Designing a nanobody against a Triparma lectin

The surface this nanobody covers on its target, a lectin from Triparma, consists mostly of strands, with a few adjoining loops. It mixes glycines, serines and valines with scattered aromatic and charged residues.

The target sequence, which may be one domain of the lectin: MAFDPALIELKWENHSENDEGDFDSYRTSIITYNSKEIWRHSTSSHSNIGGAWGSEHTAVLSADKKLVLLTVVAVSGDVSTGRVTTAQDTKTINIEKLTLAN

The starting nanobody: EVQLVESGGGLVRAGGSLRLSCAASLRSSDLKIYAFGWFRQDPGKEREFVAAIWLLFGNKSYPDSVKGRFTISKDNARNAVYLQMNNLKPEDTAVYYCAVLVRNTRTGESETYWGQGTQVTVSS

Backbone model:
Amino acid sequence: MAFDPALIELKWENHSENDEGDFDSYRTSIITYNSKEIWRHSTSSHSNIGGAWGSEHTAVLSADKKLVLLTVVAVSGDVSTGRVTTAQDTKTINIEKLTLAN
Amino acid sequence: EVQLVESGGGLVRAGGSLRLSCAASLRSSDLKIYAFGWFRQDPGKEREFVAAIWLLFGNKSYPDSVKGRFTISKDNARNAVYLQMNNLKPEDTAVYYCAVLVRNTRTGESETYWGQGTQVTVSS
């Protein structure tokens, strides 16, 4: 059967936990085709006492829904020391190919 | 080139509330804010962490001494940060400093800029 972009759905889930001064944040992006999960990506971050480290991401579908652009940003830093380092990576995932492999 | 404007301090009775404000002015489009913080200090003592918010993650953190009583929040449109202080105690008396962690996206260098401080006094 041919790829039907109307059957593609992108969802986001966020979850946060706070435990004794530590803060954890989780984000998951999920793509389904005809209500069946075909792809997911998760990132997490942690912070305490003015510092933080971890990553976040964005996932954006192409107009024809055949591709997703995944951008992941990693950050590590501390407000009191004035230090922050970052890294970013962007890649393209072929969603159409994933549906055909099922 | 970052300027900070703090306000909202003052004298309040124990159990009362105050709201501190801090607005950051960035002098260059190369500068990006990564975090805001609030710190406090009594004369002759080391500066104490009070609250932070990280803009990328949205994470907020507090030490146990203020957890549940103080809340940090931000206004991205104004590059401003706020500290809502509830159920204030005499031991909260201090000079409160706004801090902003900034990175120059062209050079990769980062630095924390500090406000001038605002006095908070809590009487019993």
């Amino acid at each position: 059967m041919a790829f039907d972009p109307a059957l593609i759905e992108l969802k986001w889930e966020n979850h946060s936990e706070n435990d004794e001064g530590d803060f954890d944040s989780y984000r998951t992006s999920i793509i389904t085709y005809n209500s069946k999960e075909i792809w997911r990506h998760s990132t997490s971050s942690h912070s305490n006492i003015g510092g933080a480290w971890g990553s976040e991401h964005t996932a954006v579908l192409s107009a024809d829904k055949k591709l997703v652009l995944l951008t992941v940003v990693a950050v590590s830093g501390d407000v009191s020391t004035g230090r922050v380092t970052t890294a970013q990576d962007t890649k393209t995932i072929n969603i159409e190919k994933l549906t055909l492999a099922n | 080139e970052v300027q900070l404007v703090e306000s909202g301090g003052g004298l309040v009775r124990a159990g009362g509330s105050l709201r501190l404000s801090c607005a950051a002015s960035l002098r260059s489009s190369d500068l990006k804010i990564y975090a805001f913080g609030w710190f406090r200090q009594d004369p002759g003592k080391e500066r104490e962490f009070v609250a932070a918010i990280w803009l990328l993650f949205g994470n907020k953190s507090y030490p146990d001494s203020v957890k549940g009583r103080f809340t940090i929040s931000k206004d991205n449109a104004r590059n401003a940060v706020y500290l809502q202080m509830n159920n204030l105690k005499p031991e909260d008396t201090a000079v409160y400093y706004c801090a902003v962690l900034v990175r120059n996206t062209r050079t990769g260098e980062s630095e924390t800029y500090w406000g001038q401080g605002t006095q908070v006094t809590v009487s019993s």

All structures and outcomes here are computed, and none has been checked by experiment. Residues are numbered sequentially along each chain, not by an antibody scheme. Each design changes the baseline, meaning the best nanobody so far, and is compared with it.

1. Consider S110N/E111P in CDR3. Binder S110 hydrogen-bonds to the backbone of target G82 and V84, and binder E111 makes a backbone-to-backbone hydrogen bond with G82. Does the pair raise, lower or preserve predicted binding? It lowers it greatly, and no reliable complex emerges. Proline lacks a backbone NH and asparagine is longer than serine, so either could upset this close pairing. Their effects cannot be separated here.

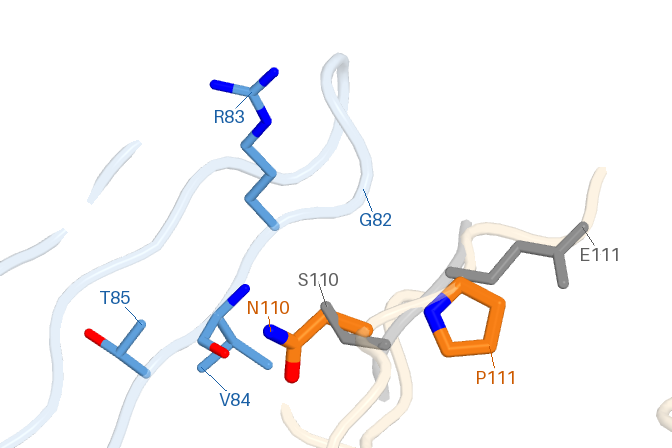
S110N/E111P laid onto the baseline pose near target G82, R83 and V84, with old side chains gray, new ones orange and target residues blue. The close-ups each come from a single predicted structure, whose polar contacts are dashed; the description keeps to bonds found in a majority of the models.

2. Binder S61, in CDR2, only grazes target G21 and the stretch from S47 to G50. Should we expect S61R to boost binding? No, expect a steep decline. The model cannot place this design with confidence. A lightly touching residue may still have little room around it, and arginine is probably too long for this spot.

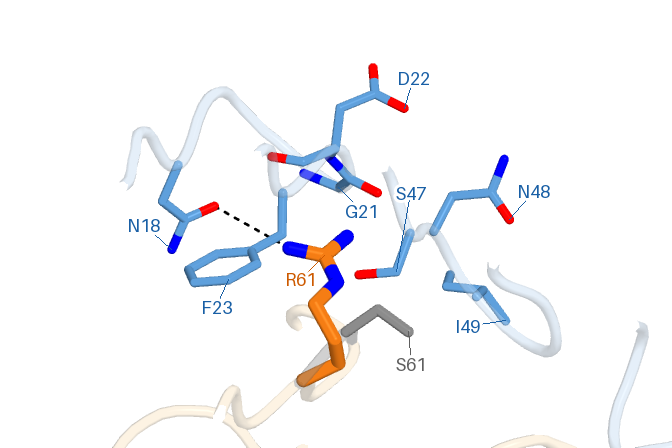
S61R beside target G21, F23, S47, N48 and I49.

3. Binder F57, in CDR2, lies against target S45, the run from A52 to E56, and V75. Does F57H impair binding? Yes, predicted binding is severely impaired, and the docking becomes uncertain. Histidine keeps a flat ring but is smaller and more polar, so it likely makes a poorer cover for this broad patch of small residues.

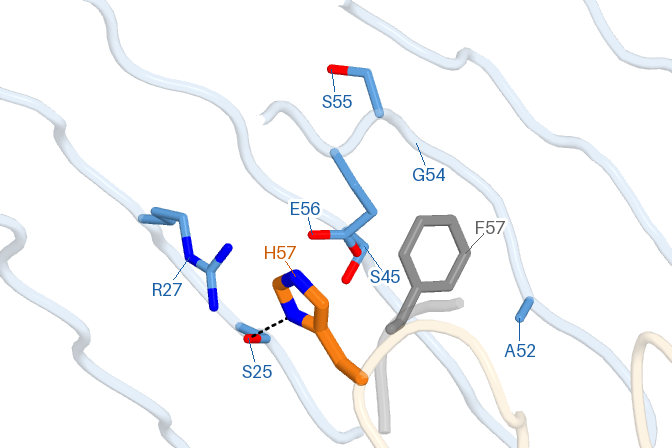
F57H with target S45, A52, G54, S55 and E56.

4. Binder G37, in CDR1, just brushes target V79. Does G37W reduce binding? Yes, the prediction shows a large reduction, with no dependable binding position. Glycine's lack of a side chain may leave the room that V79 needs. Tryptophan could fill that space or disturb the nanobody's own packing.

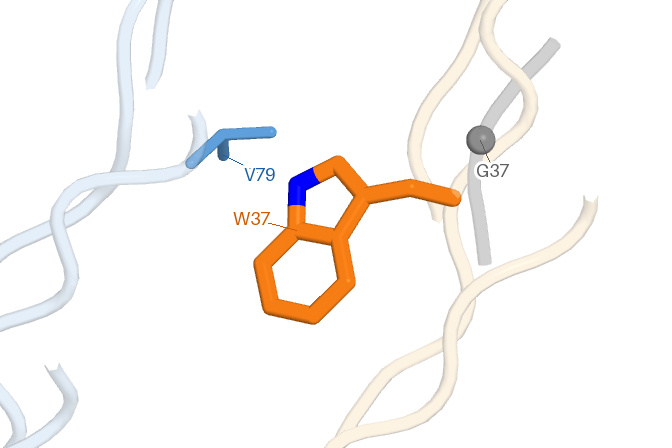
G37W next to target V79.

5. F57H/L101A alters both the binder ring that covers target A52 to E56 and a CDR3 leucine resting on target G82. Is the effect on predicted affinity positive, negative or null? Strongly negative, with no convincing complex. F57H alone already causes a large loss, so this design says little about alanine at 101, except that it brings no rescue.

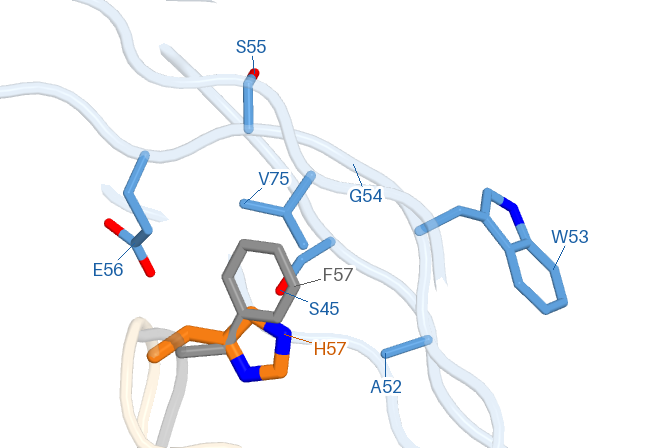
F57H from the double change, laid onto the baseline pose near target S45, A52 to E56 and V75.

6. Consider L101S alone, which replaces the binder leucine lying against target G82. Does it raise, lower or preserve predicted binding? It lowers it sharply, and the model no longer settles on a pose. A short, polar serine presumably cannot supply the nonpolar packing that leucine gives this target loop.

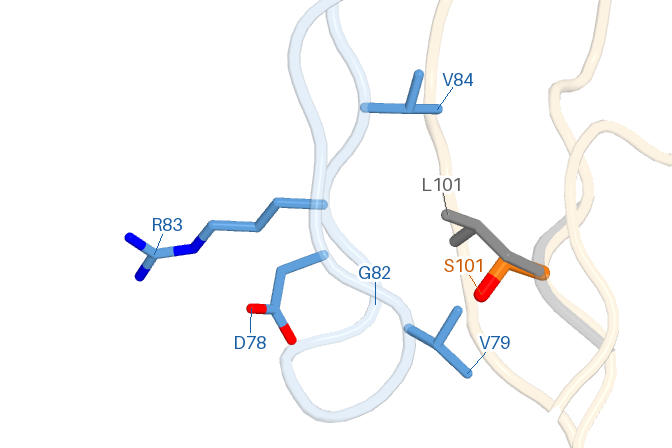
L101S laid onto the baseline pose near target V79, G82 and V84.

7. Binder Y34, in CDR1, rests on target V75, V84 and T86. Should we expect Y34Q to boost binding? No, expect a decline. The new arrangement is too uncertain to read contacts from. These three branched side chains offer a largely nonpolar surface, which probably suits an aromatic ring better than a flexible amide.

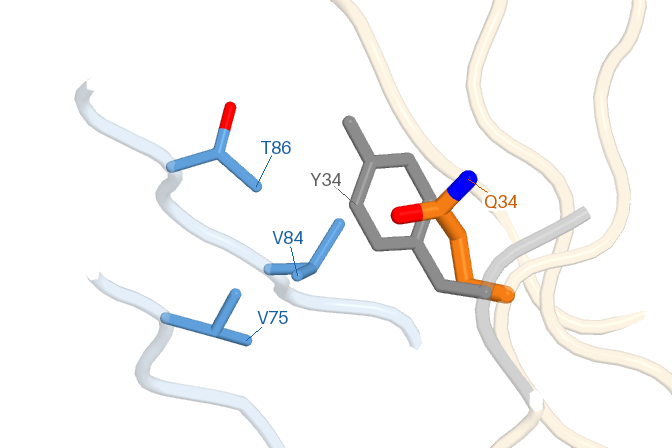
Y34Q with target V75, V84 and T86.

8. Binder N59 touches target F23 and hydrogen-bonds to S45 and S47, while binder E111 pairs with the backbone of target G82. Does N59R/E111Q impair binding? Yes, predicted binding is impaired, and no trustworthy pose results. Glutamine can make the same backbone bond as glutamate, which casts suspicion on the bulky arginine, but neither change is tested alone.

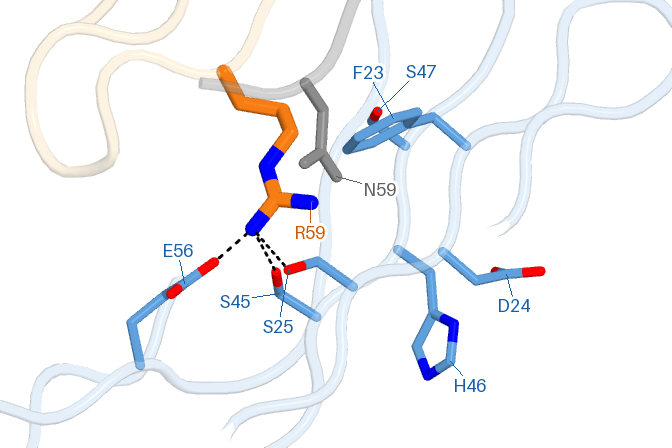
N59R from the double change, near target F23, S25, S45 and S47.

9. Binder G58, in CDR2, has no lasting contact with the target. Does G58R reduce binding? No, it increases predicted binding, and this design becomes the baseline. R58 makes no consistent contact here either, although binder L101 gains packing on target R83, and binder R103 on target T86. These distant gains do not clearly explain the result. An effect on loop shape or charge is possible.

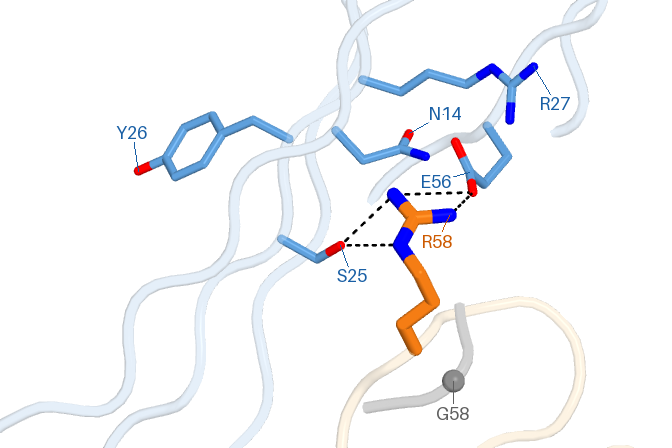
G58R with target N14, S25, R27 and E56.

10. In the new baseline, binder S61 sits against target N48. Is the effect of S61T on predicted affinity positive, negative or null? Positive, and the change is carried forward. T61 packs against target S47 and hydrogen-bonds to the backbone of I49. Threonine keeps the hydroxyl and adds only a methyl group, which may fill the space and orient the bond without the crowding suspected for arginine.

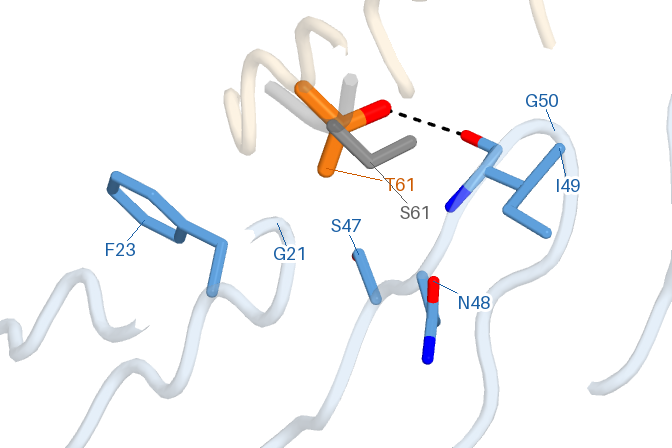
S61T beside target S47, N48, I49 and G50.

11. Consider T61P, which replaces the binder threonine that touches target S47 and bonds to the I49 backbone. Does it raise, lower or preserve predicted binding? It lowers it, so threonine stays. P61 still touches S47 but loses the hydrogen bond, a likely cause of the decline. Packing shifts elsewhere too: binder W54 and W114 gain target V79 and S80 respectively, while binder Y34, L56 and L101 lose target V75, E56 and V79.

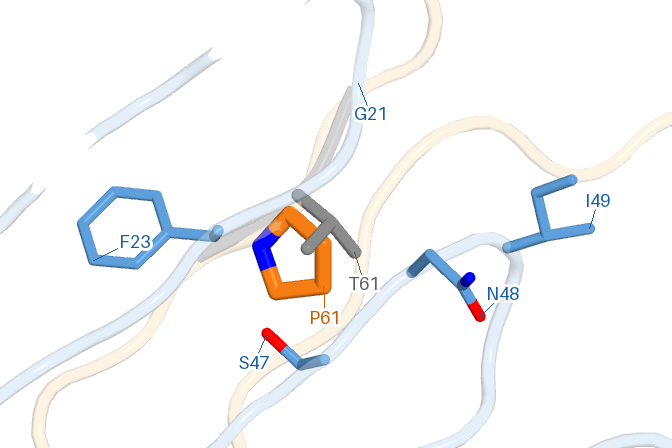
T61P beside target S47, N48 and I49.

12. Binder S110 still hydrogen-bonds to the backbone of target G82 and V84. Should we expect S110R to boost binding? No, expect a large drop, with the nanobody's placement left in doubt. Serine's hydroxyl can reach the target backbone while the two chains lie close together. Arginine, with its polar group at the end of a long side chain, probably cannot keep that geometry.

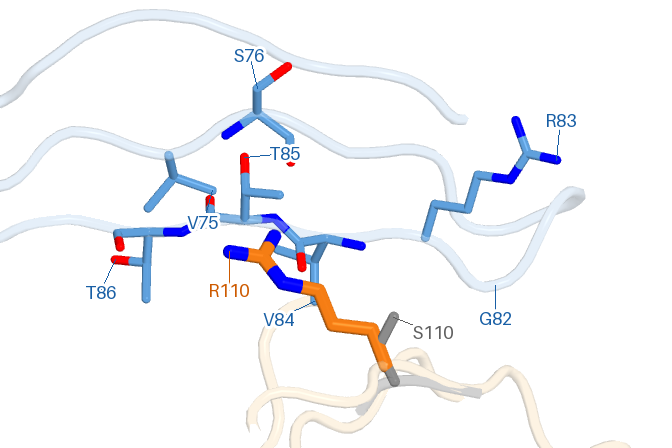
S110R laid onto the baseline pose near target G82 to T86.

13. Binder T112, in CDR3, packs against target V79 and hydrogen-bonds to the backbone of V79 and G82. Does T112Y impair binding? Yes, predicted binding is badly impaired, and the model finds no credible docking. Tyrosine also has a hydroxyl, but it sits beyond a large ring, probably too far out to make the same bonds.

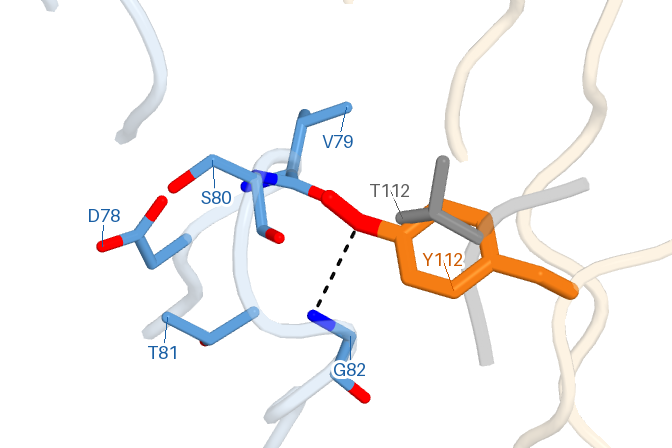
T112Y with the target segment from D78 to G82.

14. Binder L101 now nestles among target V79, G82 and V84. Does L101Y reduce binding? Yes, the predicted reduction is large, and no well-defined complex remains. Taken with the serine result, this suggests a site that selects for size as well as nonpolar character: serine offers too little, and tyrosine is too long and rigid.

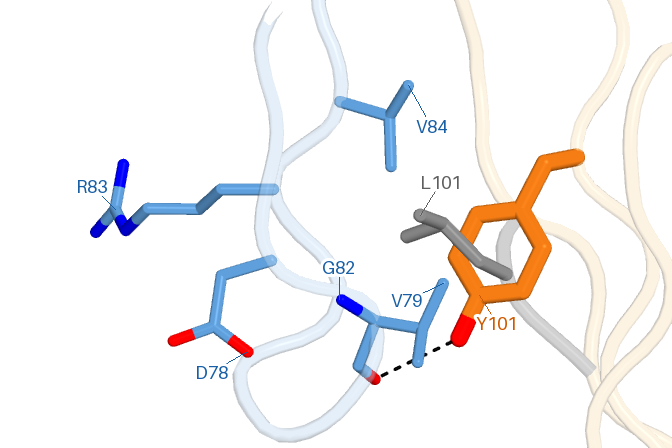
L101Y with target V79, G82 and V84.

15. Binder R103, in CDR3, lies across target V84 and T86. Is the effect of R103K on predicted affinity positive, negative or null? About null, so the baseline keeps arginine. K103 still packs on V84 and now hydrogen-bonds to T86. Both side chains have a nonpolar stem and a positive tip, which probably lets one stand in for the other.

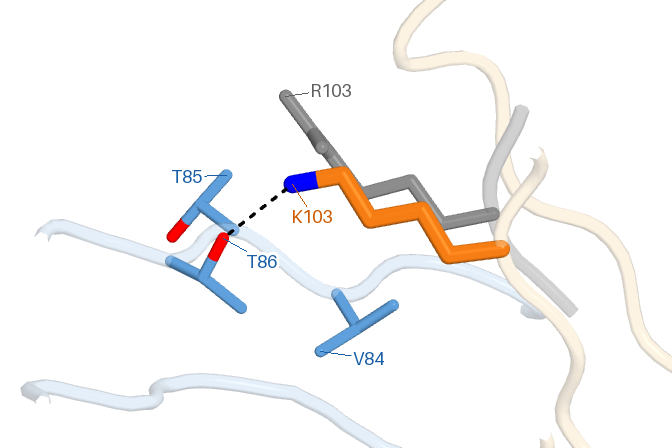
R103K over target V84, T85 and T86.

16. Consider N59S/K60F in CDR2. Binder N59 packs on target F23 and S47 and hydrogen-bonds to S25, S45 and S47, while binder K60 hardly reaches F23. Does the pair raise, lower or preserve predicted binding? It raises it, and both changes enter the baseline. S59 keeps the F23 contact and the bond to S47, F60 packs against F23, and the backbone of binder F57 gains a hydrogen bond to target S25. Aromatic packing and a closer fit may outweigh the lost bonds, but neither change can be credited alone.

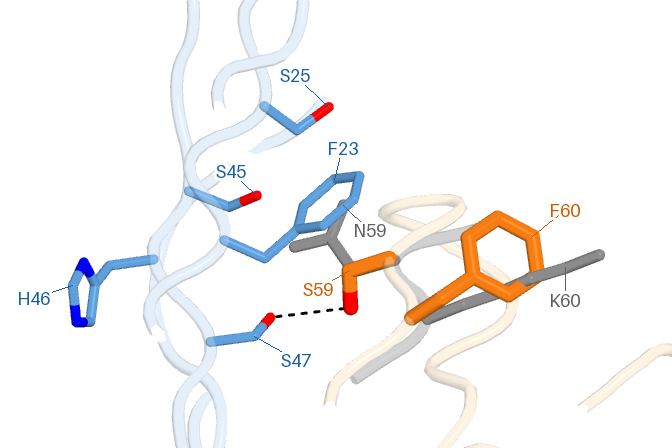
N59S/K60F with target F23, S25, S45 and S47.

17. Binder S29, in CDR1, has no regular contact with the target, while binder R103 rests on target V84 and T86. Should we expect S29P/R103Y to boost binding? No, expect essentially no change, so the baseline stands. P29 also makes no lasting contact, and Y103 covers the same two residues as arginine. Binder S110 and W114 gain packing on target V84 and S80 respectively, without net benefit. Position 103 seems not to need a charge, although the two changes could offset each other.

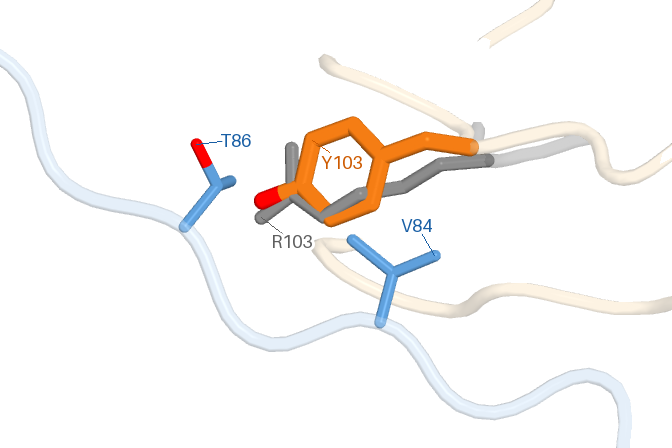
R103Y from the double change, over target V84 and T86.

The best design overall is design 16, carrying G58R/N59S/K60F/S61T, four consecutive changes in CDR2. Its predicted binding is far better than that of the starting nanobody, and its interface is modelled with confidence. In this final model, binder R58 does reach the target, forming a salt bridge with E56 and a hydrogen bond to N14, though it also lies near the like charge of R27.

The final nanobody: EVQLVESGGGLVRAGGSLRLSCAASLRSSDLKIYAFGWFRQDPGKEREFVAAIWLLFRSFTYPDSVKGRFTISKDNARNAVYLQMNNLKPEDTAVYYCAVLVRNTRTGESETYWGQGTQVTVSS

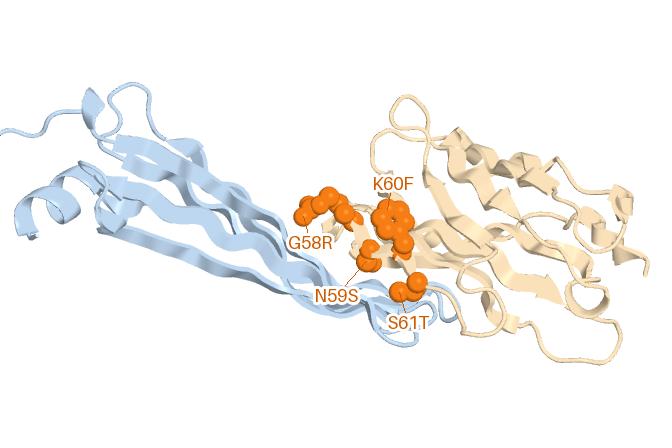
The whole final complex, with the target pale blue, the binder pale orange and the side chains that differ from the start shown as orange spheres.

The predictions favor a binder that covers this target's small and nonpolar residues with well-fitted hydrophobic side chains. That means phenylalanine at binder 57 over target A52 to E56, tyrosine at 34 on target V75 and V84, and leucine at 101 among target V79, G82 and V84. Binder F39, F49, W54 and L56 add further packing, though no design tests them.

Where the binder meets the target backbone, the predictions favor short hydroxyl side chains: serine at 110 and threonine at 112 along target V79 to V84, and threonine at 61 beside target I49. The backbone of binder 111 also pairs with target G82. Arginine at 58 is favored, as is the combination of serine at 59 and phenylalanine at 60 against target F23. Position 103 is more forgiving, accepting lysine and, alongside S29P, tyrosine.

The predictions argue against bulky replacements at binder 37, 61, 101, 110 and 112, against smaller polar residues at 34, 57 and 101, and against proline at 61. Proline at 111 and arginine at 59 are also suspect, though each appears only together with another change.